# Designing a minibinder against MecI

MecI is a repressor that regulates methicillin resistance in Bacillota. Its binding site is mostly helical, with charged residues bordering a hydrophobic surface.

Target sequence: MEQIKLFDSEIKIMELLWDNGPTSAKNLSVMAQDRTGWNKNTTYTIIKKLIEKNAVKREEPNFVCIPLITREQVQLAETSNLINKLYKGSKKLFFASFIQNENLSKEEIEELRRIIEKNGK

Starting binder, 94 residues: SSREKYINKKIGELEEAVDEFSALFKKMNVESSKELKEYFKKNPEDEKLFDRLIHRALFYIVQLQKEAPNNEEAKKVIKKGLFLLIKAFLLMSN

Structure prediction before any mutation:
């Protein structure tokens, strides 16, 4: 299934739909204003963009918005690029920085060290 | 507040992912890439779960770092999630 790339604002609307199920555009605007402070015109613009992307359909006459993509699809799309960069980048330097900057327990440090030693790299 | 409830929900989502991830690591009991590959050959549904947990944990970590960078409860759960992600990536390196 093709990945659909969403802006953060679009994800916030999708989260409302996944949490509440099919929801009218009016109710979405109330929820979004309560959560983010956006005016309803901002929410309606975002809903229009989601429809254009085939992430949402809107049914008449009550303007009920129905999510067409899953939470898992969006999670995959949002994280794939970052995961690829970690594989391409110097992940050992990244992991070393995490270990140095965090108060990891002796057990946690030993656990990571055993994996590194067993993999030989 | 509604914003506070929104952030707490995301913290809860990451906590749930961290708990599942931790339980899966305990179940697999692997310490090398070879052991992980052998485990997944015998347990293909756990490979699907492992992949989903990586994406789910990373998604909420990124969102919480953007939305609540100074939230101490979020920082605690992000640290746990990052540890599990680092462990996962190290095991998948070979």
């Amino acid at each position: 299934m093709e990945q659909i790339k969403l802006f953060d604002s679009e994800i916030k609307i999708m989260e409302l739909l996944w949490d509440n199920g099919p929801t009218s555009a009016k109710n979405l605007s109330v929820m979004a204003q309560d959560r983010t402070g956006w005016n309803k015109n901002t929410t309606y613009t975002i809903i229009k963009k989601l429809i254009e992307k085939n992430a949402v359909k809107r049914e008449e006459p009550n303007f009920v918005c129905i999510p067409l993509i899953t939470r898992e699809q969006v999670q995959l799309a949002e994280t794939s690029n970052l995961i690829n960069k970690l594989y391409k980048g110097s992940k050992k330097l990244f992991f070393a920085s995490f270990i140095q900057n965090e108060n990891l327990s002796k057990e946690e440090i030993e656990e990571l060290r055993r994996i590194i030693e067993k993999n030989g790299k | 507040s509604s914003r506070e409830k929104y952030i707490n929900k995301k913290i809860g989502e990451l906590e749930e992912a961290v708990d599942e991830f931790s339980a899966l690591f305990k179940k697999m009991n692997v310490e090398s890439s070879k052991e992980l590959k052998e485990y997944f050959k015998k347990n293909p549904e756990d490979e699907k779960l492992f992949d989903r947990l990586i994406h789910r944990a990373l998604f909420y970590i990124v969102q919480l770092q953007k939305e609540a960078p100074n939230n101490e409860e979020a920082k605690k759960v992000i640290k746990k999630g990052l540890f599990l992600l680092i462990k996962a990536f190290l095991l998948m390196s070979n």

All structures and binding effects here are computed, not measured. Each variant is built on the best design so far, called the parent sequence, and compared with it. Replacements are always in the binder.

## S2->I/K9->R

The S2->I/K9->R variant is predicted to keep about the strength of the parent sequence, which stays in place. Binder I2 gives up hydrogen bonds to target D34 but rests against D34 and R35. Binder R9 preserves the salt bridge to target D19, though near the like charge of target R71.

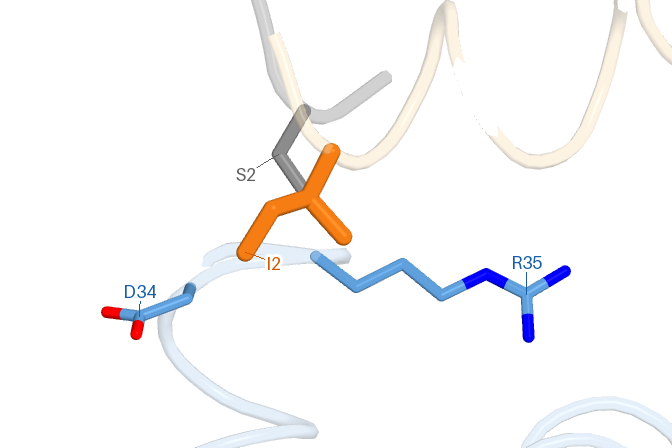
S2->I beside target D34 and R35, with the old side chain gray, the new one orange and target residues blue. Dashes in these pictures mark polar contacts in a single prediction; the text follows the consensus of the predictions, so the two can differ.

## S33->L/L91->E/M92->V

Modeled here is S33->L/L91->E/M92->V, and it appears to impair binding. In the parent, binder S33 hydrogen-bonds to target N119, while binder L91 and M92 lie against target I115 and Y87. The variant cannot be placed reliably; a charge beside that isoleucine is one possible cause.

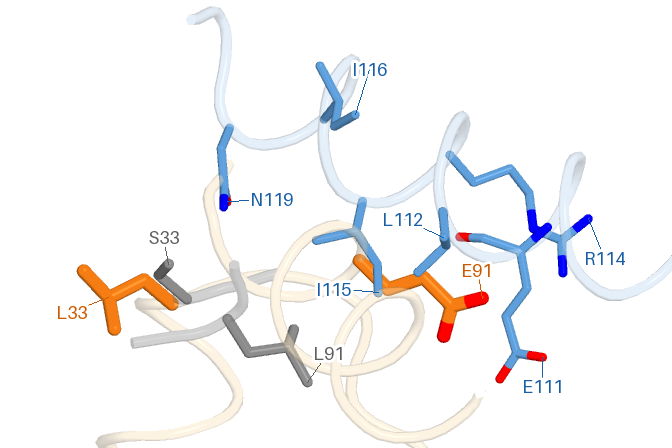
L91->E and S33->L, overlaid on the parent's pose near target I115 and N119.

## R56->D/F59->I/Y60->F

Against MecI, R56->D/F59->I/Y60->F makes for a far worse predicted binder. Binder R56 and F59 originally meet target Q75, with F59 also reaching target E78. No dependable pose emerges, so blaming the lost ring or the reversed charge is conjecture.

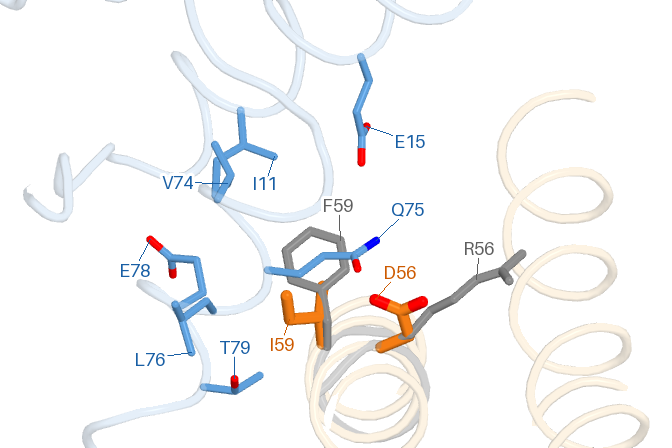
F59->I and R56->D, overlaid on the parent's pose near target Q75 and E78.

## K9->Y

Think of K9->Y as a predicted upgrade to binding, and it carries forward. Lysine's salt bridge to target D19 becomes a hydrogen bond, and the tyrosine lies across target E15, D19 and R35. The ring plausibly covers more of this charged patch while its hydroxyl preserves a polar link. Binder K5 also gains a salt bridge to target D34.

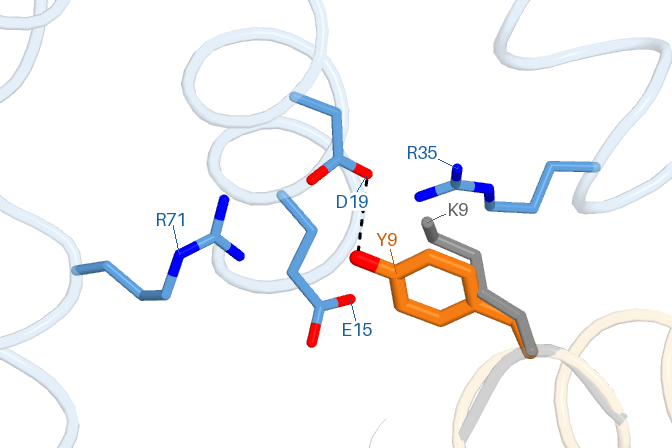
K9->Y among target E15, D19 and R35, with the old binder overlaid on the new pose.

## S33->V

Computed against the parent sequence, S33->V is about flat for binding and is not kept. Valine retains the backbone hydrogen bond to target N119 and exchanges serine's side-chain bond for packing, apparently an even trade.

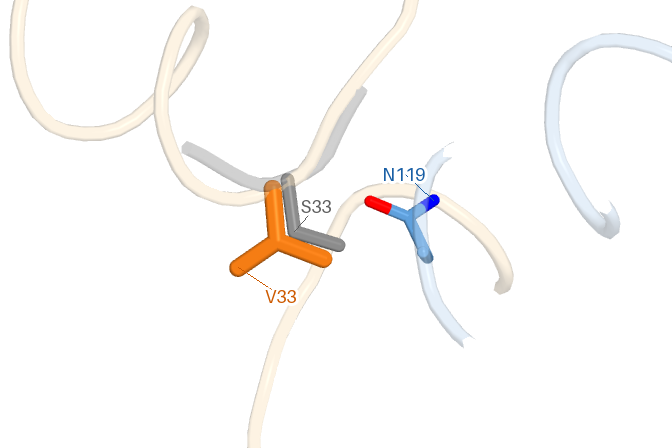
S33->V beside target N119.

## R52->Y/L82->Y/F83->K

The R52->Y/L82->Y/F83->K variant loses a great deal of predicted strength. In the parent, binder R52 meets target E72, binder L82 meets target F98, and binder F83 covers target E108, E111 and L112. The new pose is uncertain, but more polar side chains may suit the hydrophobic part of this surface poorly.

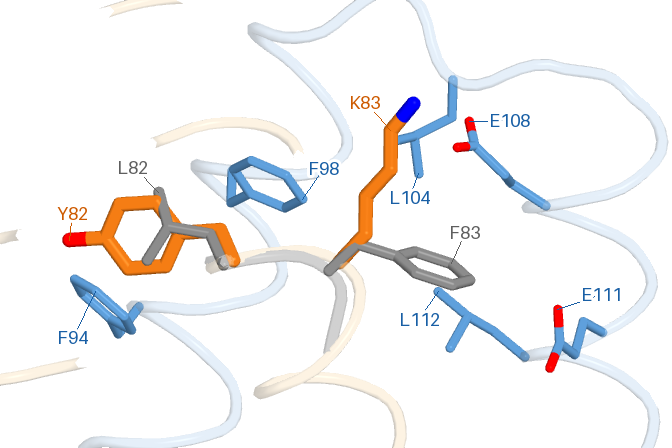
F83->K and L82->Y, overlaid on the parent's pose near target F98 and L112.

## F89->L/L90->F

When modeled, F89->L/L90->F appears to enhance binding, and both replacements join the parent sequence. Binder L89 still touches target L86 and Y87, trading target F95 for K91 and F94. Binder F90 keeps target I116, leaves L112 and N119, and reaches K91, K92 and G120. Moving the ring one position along may fit the surface better, though neither replacement is tested alone.

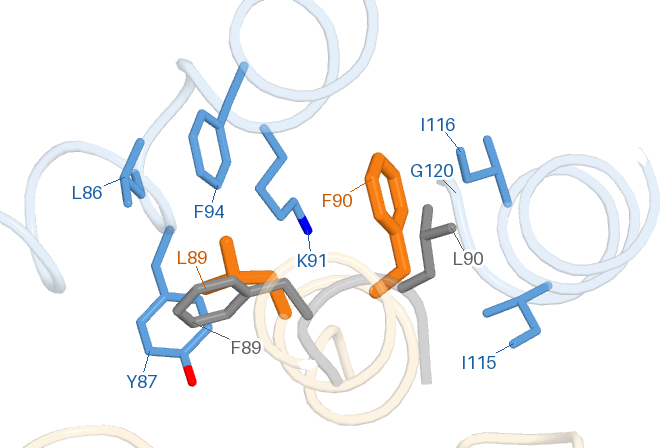
F89->L/L90->F among target L86, Y87, K91, F94 and I116.

## R52->N/F83->Y

R52->N/F83->Y is expected to make a far worse binder. Binder N52 and Y83 form hydrogen bonds to target E72 and E111 in place of packing, while salt bridges to target R71 and R114 disappear elsewhere. The new bonds may not repay the cost of shedding water, but the contacts hardly explain so large a drop.

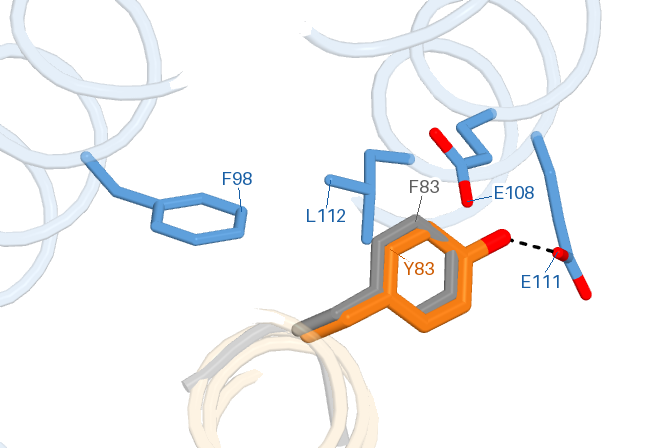
F83->Y among target F98, E108, E111 and L112.

## Y6->Q/H55->F

Think of Y6->Q/H55->F as a steep downgrade to computed binding. In the parent, binder Y6 hydrogen-bonds to target E15, and binder H55 bonds to target T79 while touching L76 and I83. Glutamine lacks the ring and phenylalanine cannot make the bond; either might matter, but no trustworthy pose is available.

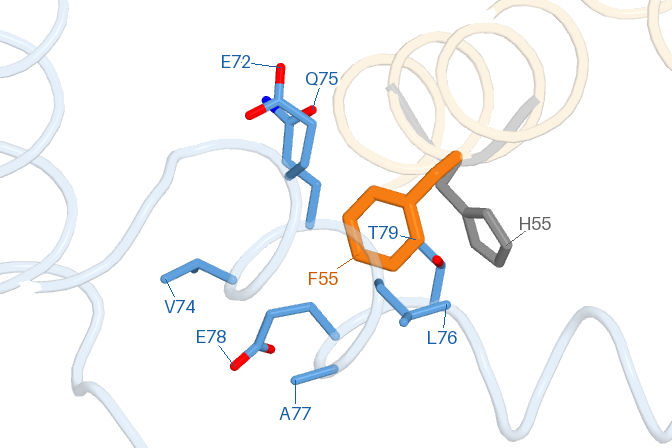
H55->F, overlaid on the parent's pose near target L76 and T79.

## E31->W/K87->L

Compared with the parent sequence, E31->W/K87->L computes as strongly negative for binding. Binder W31 forfeits salt bridges to target R114 and K118. Binder L87 loses the bridge to target E111 and retains only target I115. Charge pairing along this target helix seems worth more than added hydrophobicity.

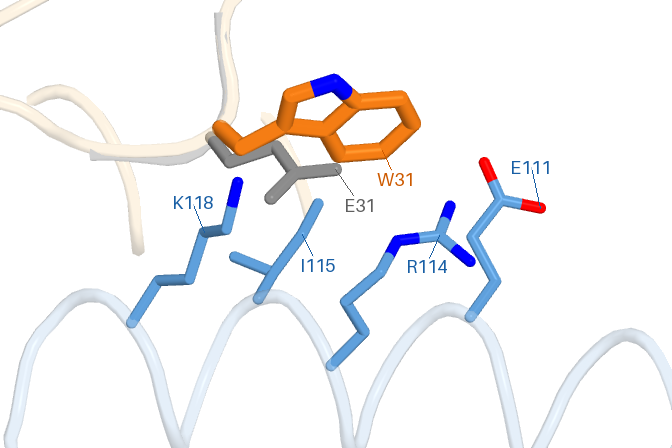
E31->W near target R114 and K118.

## N8->K/V62->M/Q63->H

The N8->K/V62->M/Q63->H variant gains predicted strength and becomes the parent sequence. Binder M62 settles against target L82, which the shorter valine only grazes, and binder H63 adds a hydrogen bond to target E78. Binder position 8 makes no lasting contact before or after, so the other two are the likelier contributors.

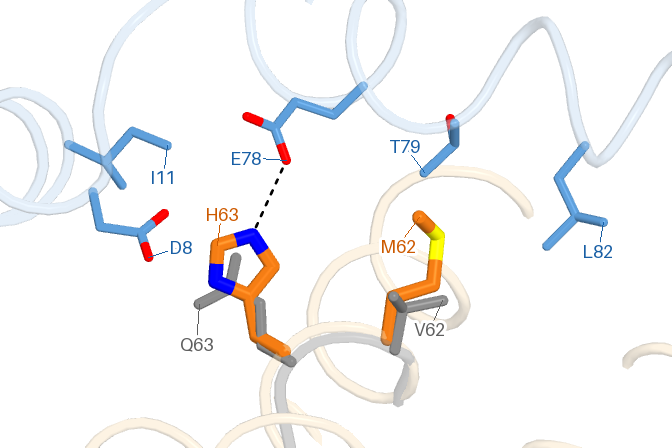
V62->M and Q63->H near target E78 and L82.

## L82->I/F83->L

The model of L82->I/F83->L suggests impaired binding. Binder position 82 loses target F94, and position 83 loses target F98. Both side chains remain hydrophobic, so shape and reach probably matter against these rings.

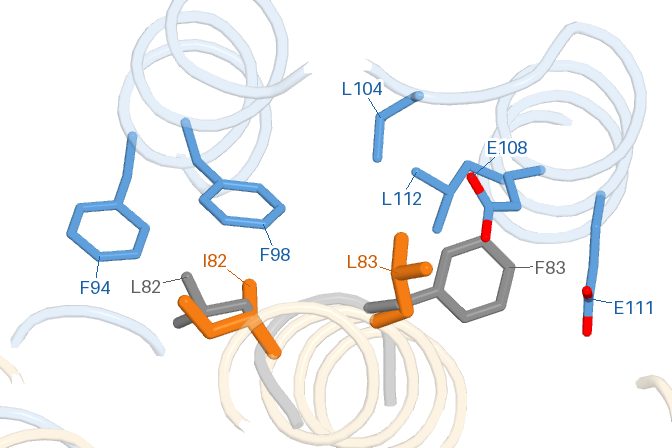
L82->I/F83->L near target F94, F98 and L112.

## K5->G/F59->M/L89->I

Against the target, K5->G/F59->M/L89->I makes for a much weaker predicted binder, with no reliable pose. Glycine removes the side chain that pairs with target D34 and may loosen the binder's first helix. The other replacements could disturb binder F59's fit with target I11, Q75 and E78, and binder L89's with target L86 and F94.

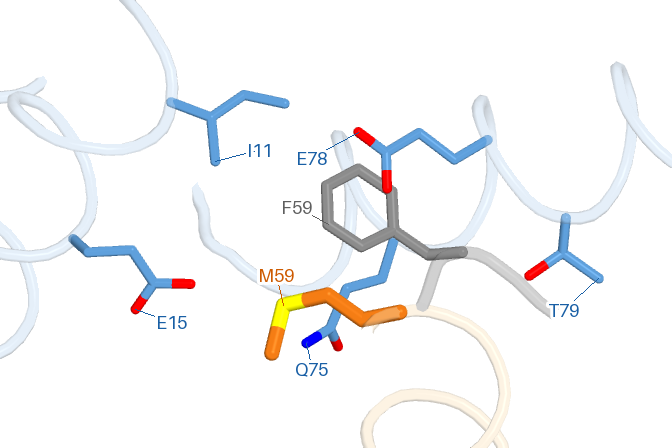
F59->M near target I11, Q75 and E78.

## S2->A/Y9->I/R56->K

S2->A/Y9->I/R56->K amounts to a large predicted downgrade. Binder I9 holds none of tyrosine's contacts with target E15, D19 and R35. Binder A2 leaves target T36, while binder K56 still meets target Q75. The first helix's reduced grip is the likeliest explanation.

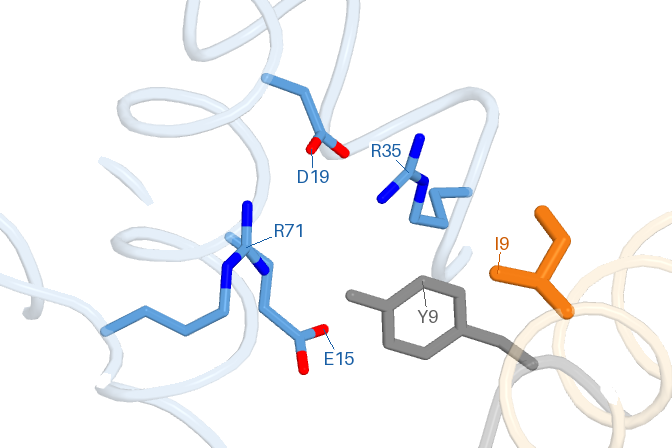
Y9->I near target E15, D19 and R35.

## M62->F

Computed against the parent sequence, M62->F is negative for binding. Phenylalanine loses methionine's contact with target L82 and finds no steady substitute. Since valine scarcely reaches that leucine, the position seems to favor length with flexibility.

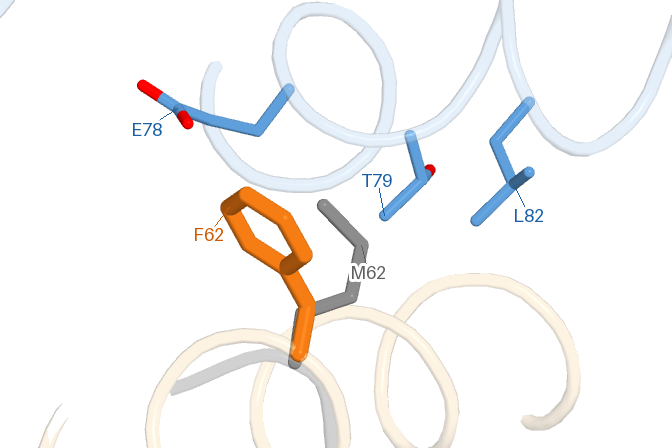
M62->F near target E78, T79 and L82.

## L58->V/F90->L

The modeled interaction of L58->V/F90->L is far weaker than the parent's. The shorter binder V58 no longer reaches target L82. Binder L90 picks up target F95 and a backbone hydrogen bond to N119 but abandons K91, K92 and G120. Lost reach at either position could be responsible.

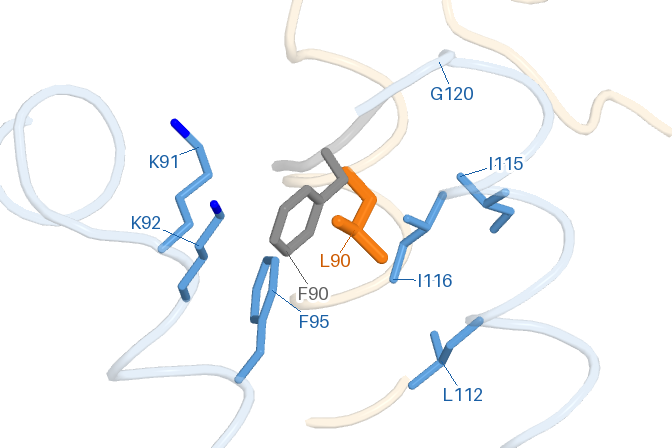
F90->L among target K91, K92, F95 and I116.

## R52->Y/F83->E/K87->N

Modeled next is R52->Y/F83->E/K87->N, which appears to impair binding severely. Its placement is unresolved, but binder E83 would bring negative charge toward target E108 and E111, just as binder N87 removes a salt bridge there. The effect of binder Y52 near target E72 cannot be separated out.

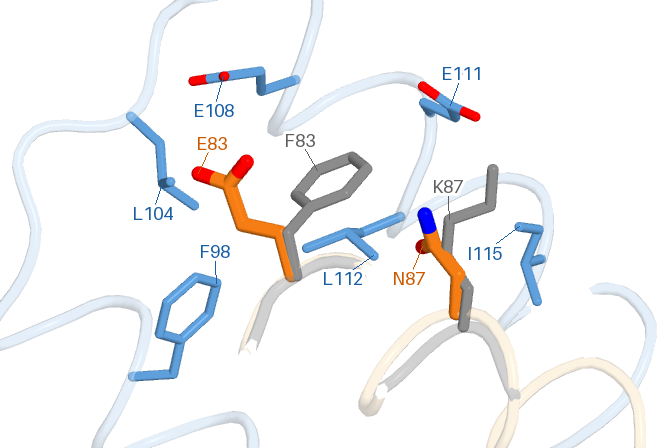
F83->E and K87->N, overlaid on the parent's pose near target E108, E111 and L112.

## S2->G/Y9->R/F90->L

S2->G/Y9->R/F90->L is predicted to make a far poorer binder. Binder R9 forms a salt bridge to target D19 but lacks tyrosine's broad packing. Binder L90 again releases target K91, K92 and G120, and binder G2 leaves target T36. Losing two rings may outweigh the added charge pairs.

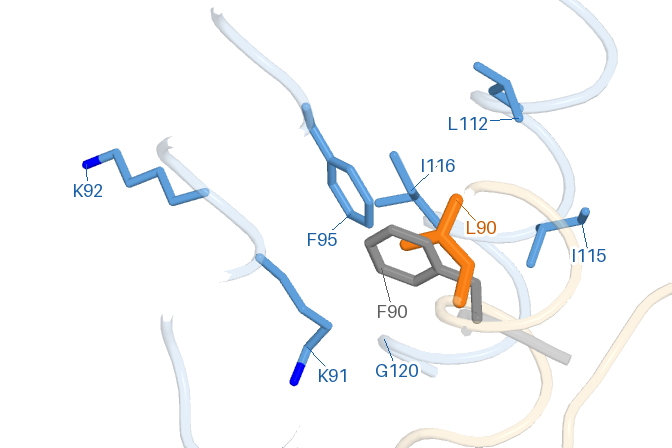
F90->L near target K91, K92, I116 and G120.

## F59->W

Think of F59->W as a downgrade to predicted binding. Tryptophan keeps target I11, Q75 and E78 and adds T79, while binder Y60 switches its hydrogen bond from target E15 to R71. The larger ring may displace its neighbor, though the contacts give no clear answer.

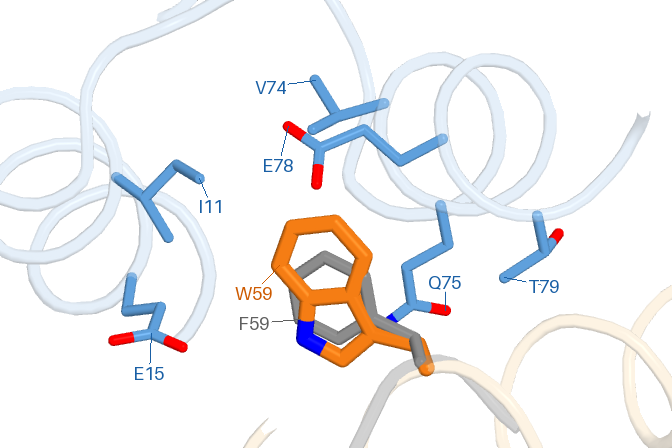
F59->W among target I11, Q75, E78 and T79.

## The resulting design

The best design is the N8->K/V62->M/Q63->H variant, which also carries K9->Y and F89->L/L90->F. It is predicted to bind far better than the start, and its interface is modeled with confidence.

Final binder: SSREKYIKYKIGELEEAVDEFSALFKKMNVESSKELKEYFKKNPEDEKLFDRLIHRALFYIMHLQKEAPNNEEAKKVIKKGLFLLIKALFLMSN

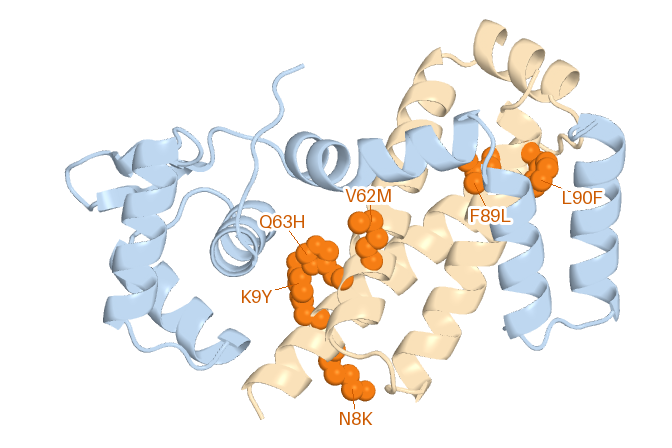
The final complex, with MecI pale blue, the binder pale orange and side chains that differ from the start as orange spheres.

## What MecI wants from a binder

The predictions favor a hydrophobic face on the binder's fourth helix. Binder L82, F83, I86 and L89 cover the surface around target F94, F98 and L112, and an aromatic F90 spans target K91 and I116. At the rim, they favor an acid at binder position 31 for target R114 and K118, and a base at 87 for target E111.

On the third helix, the favored arrangement has binder L58 and a flexible M62 against target L82, phenylalanine at 59, and histidines at 55 and 63 bonding to target T79 and E78. On the first helix, tyrosines at 6 and 9 combine packing with hydrogen bonds to target E15 and D19.

The predictions argue most directly against tryptophan at binder position 59 and phenylalanine at 62. Variants that replace binder F83, give up the rings at 9 or 90, or remove the rim's charge pairs also fare worse, although that evidence comes from combined replacements.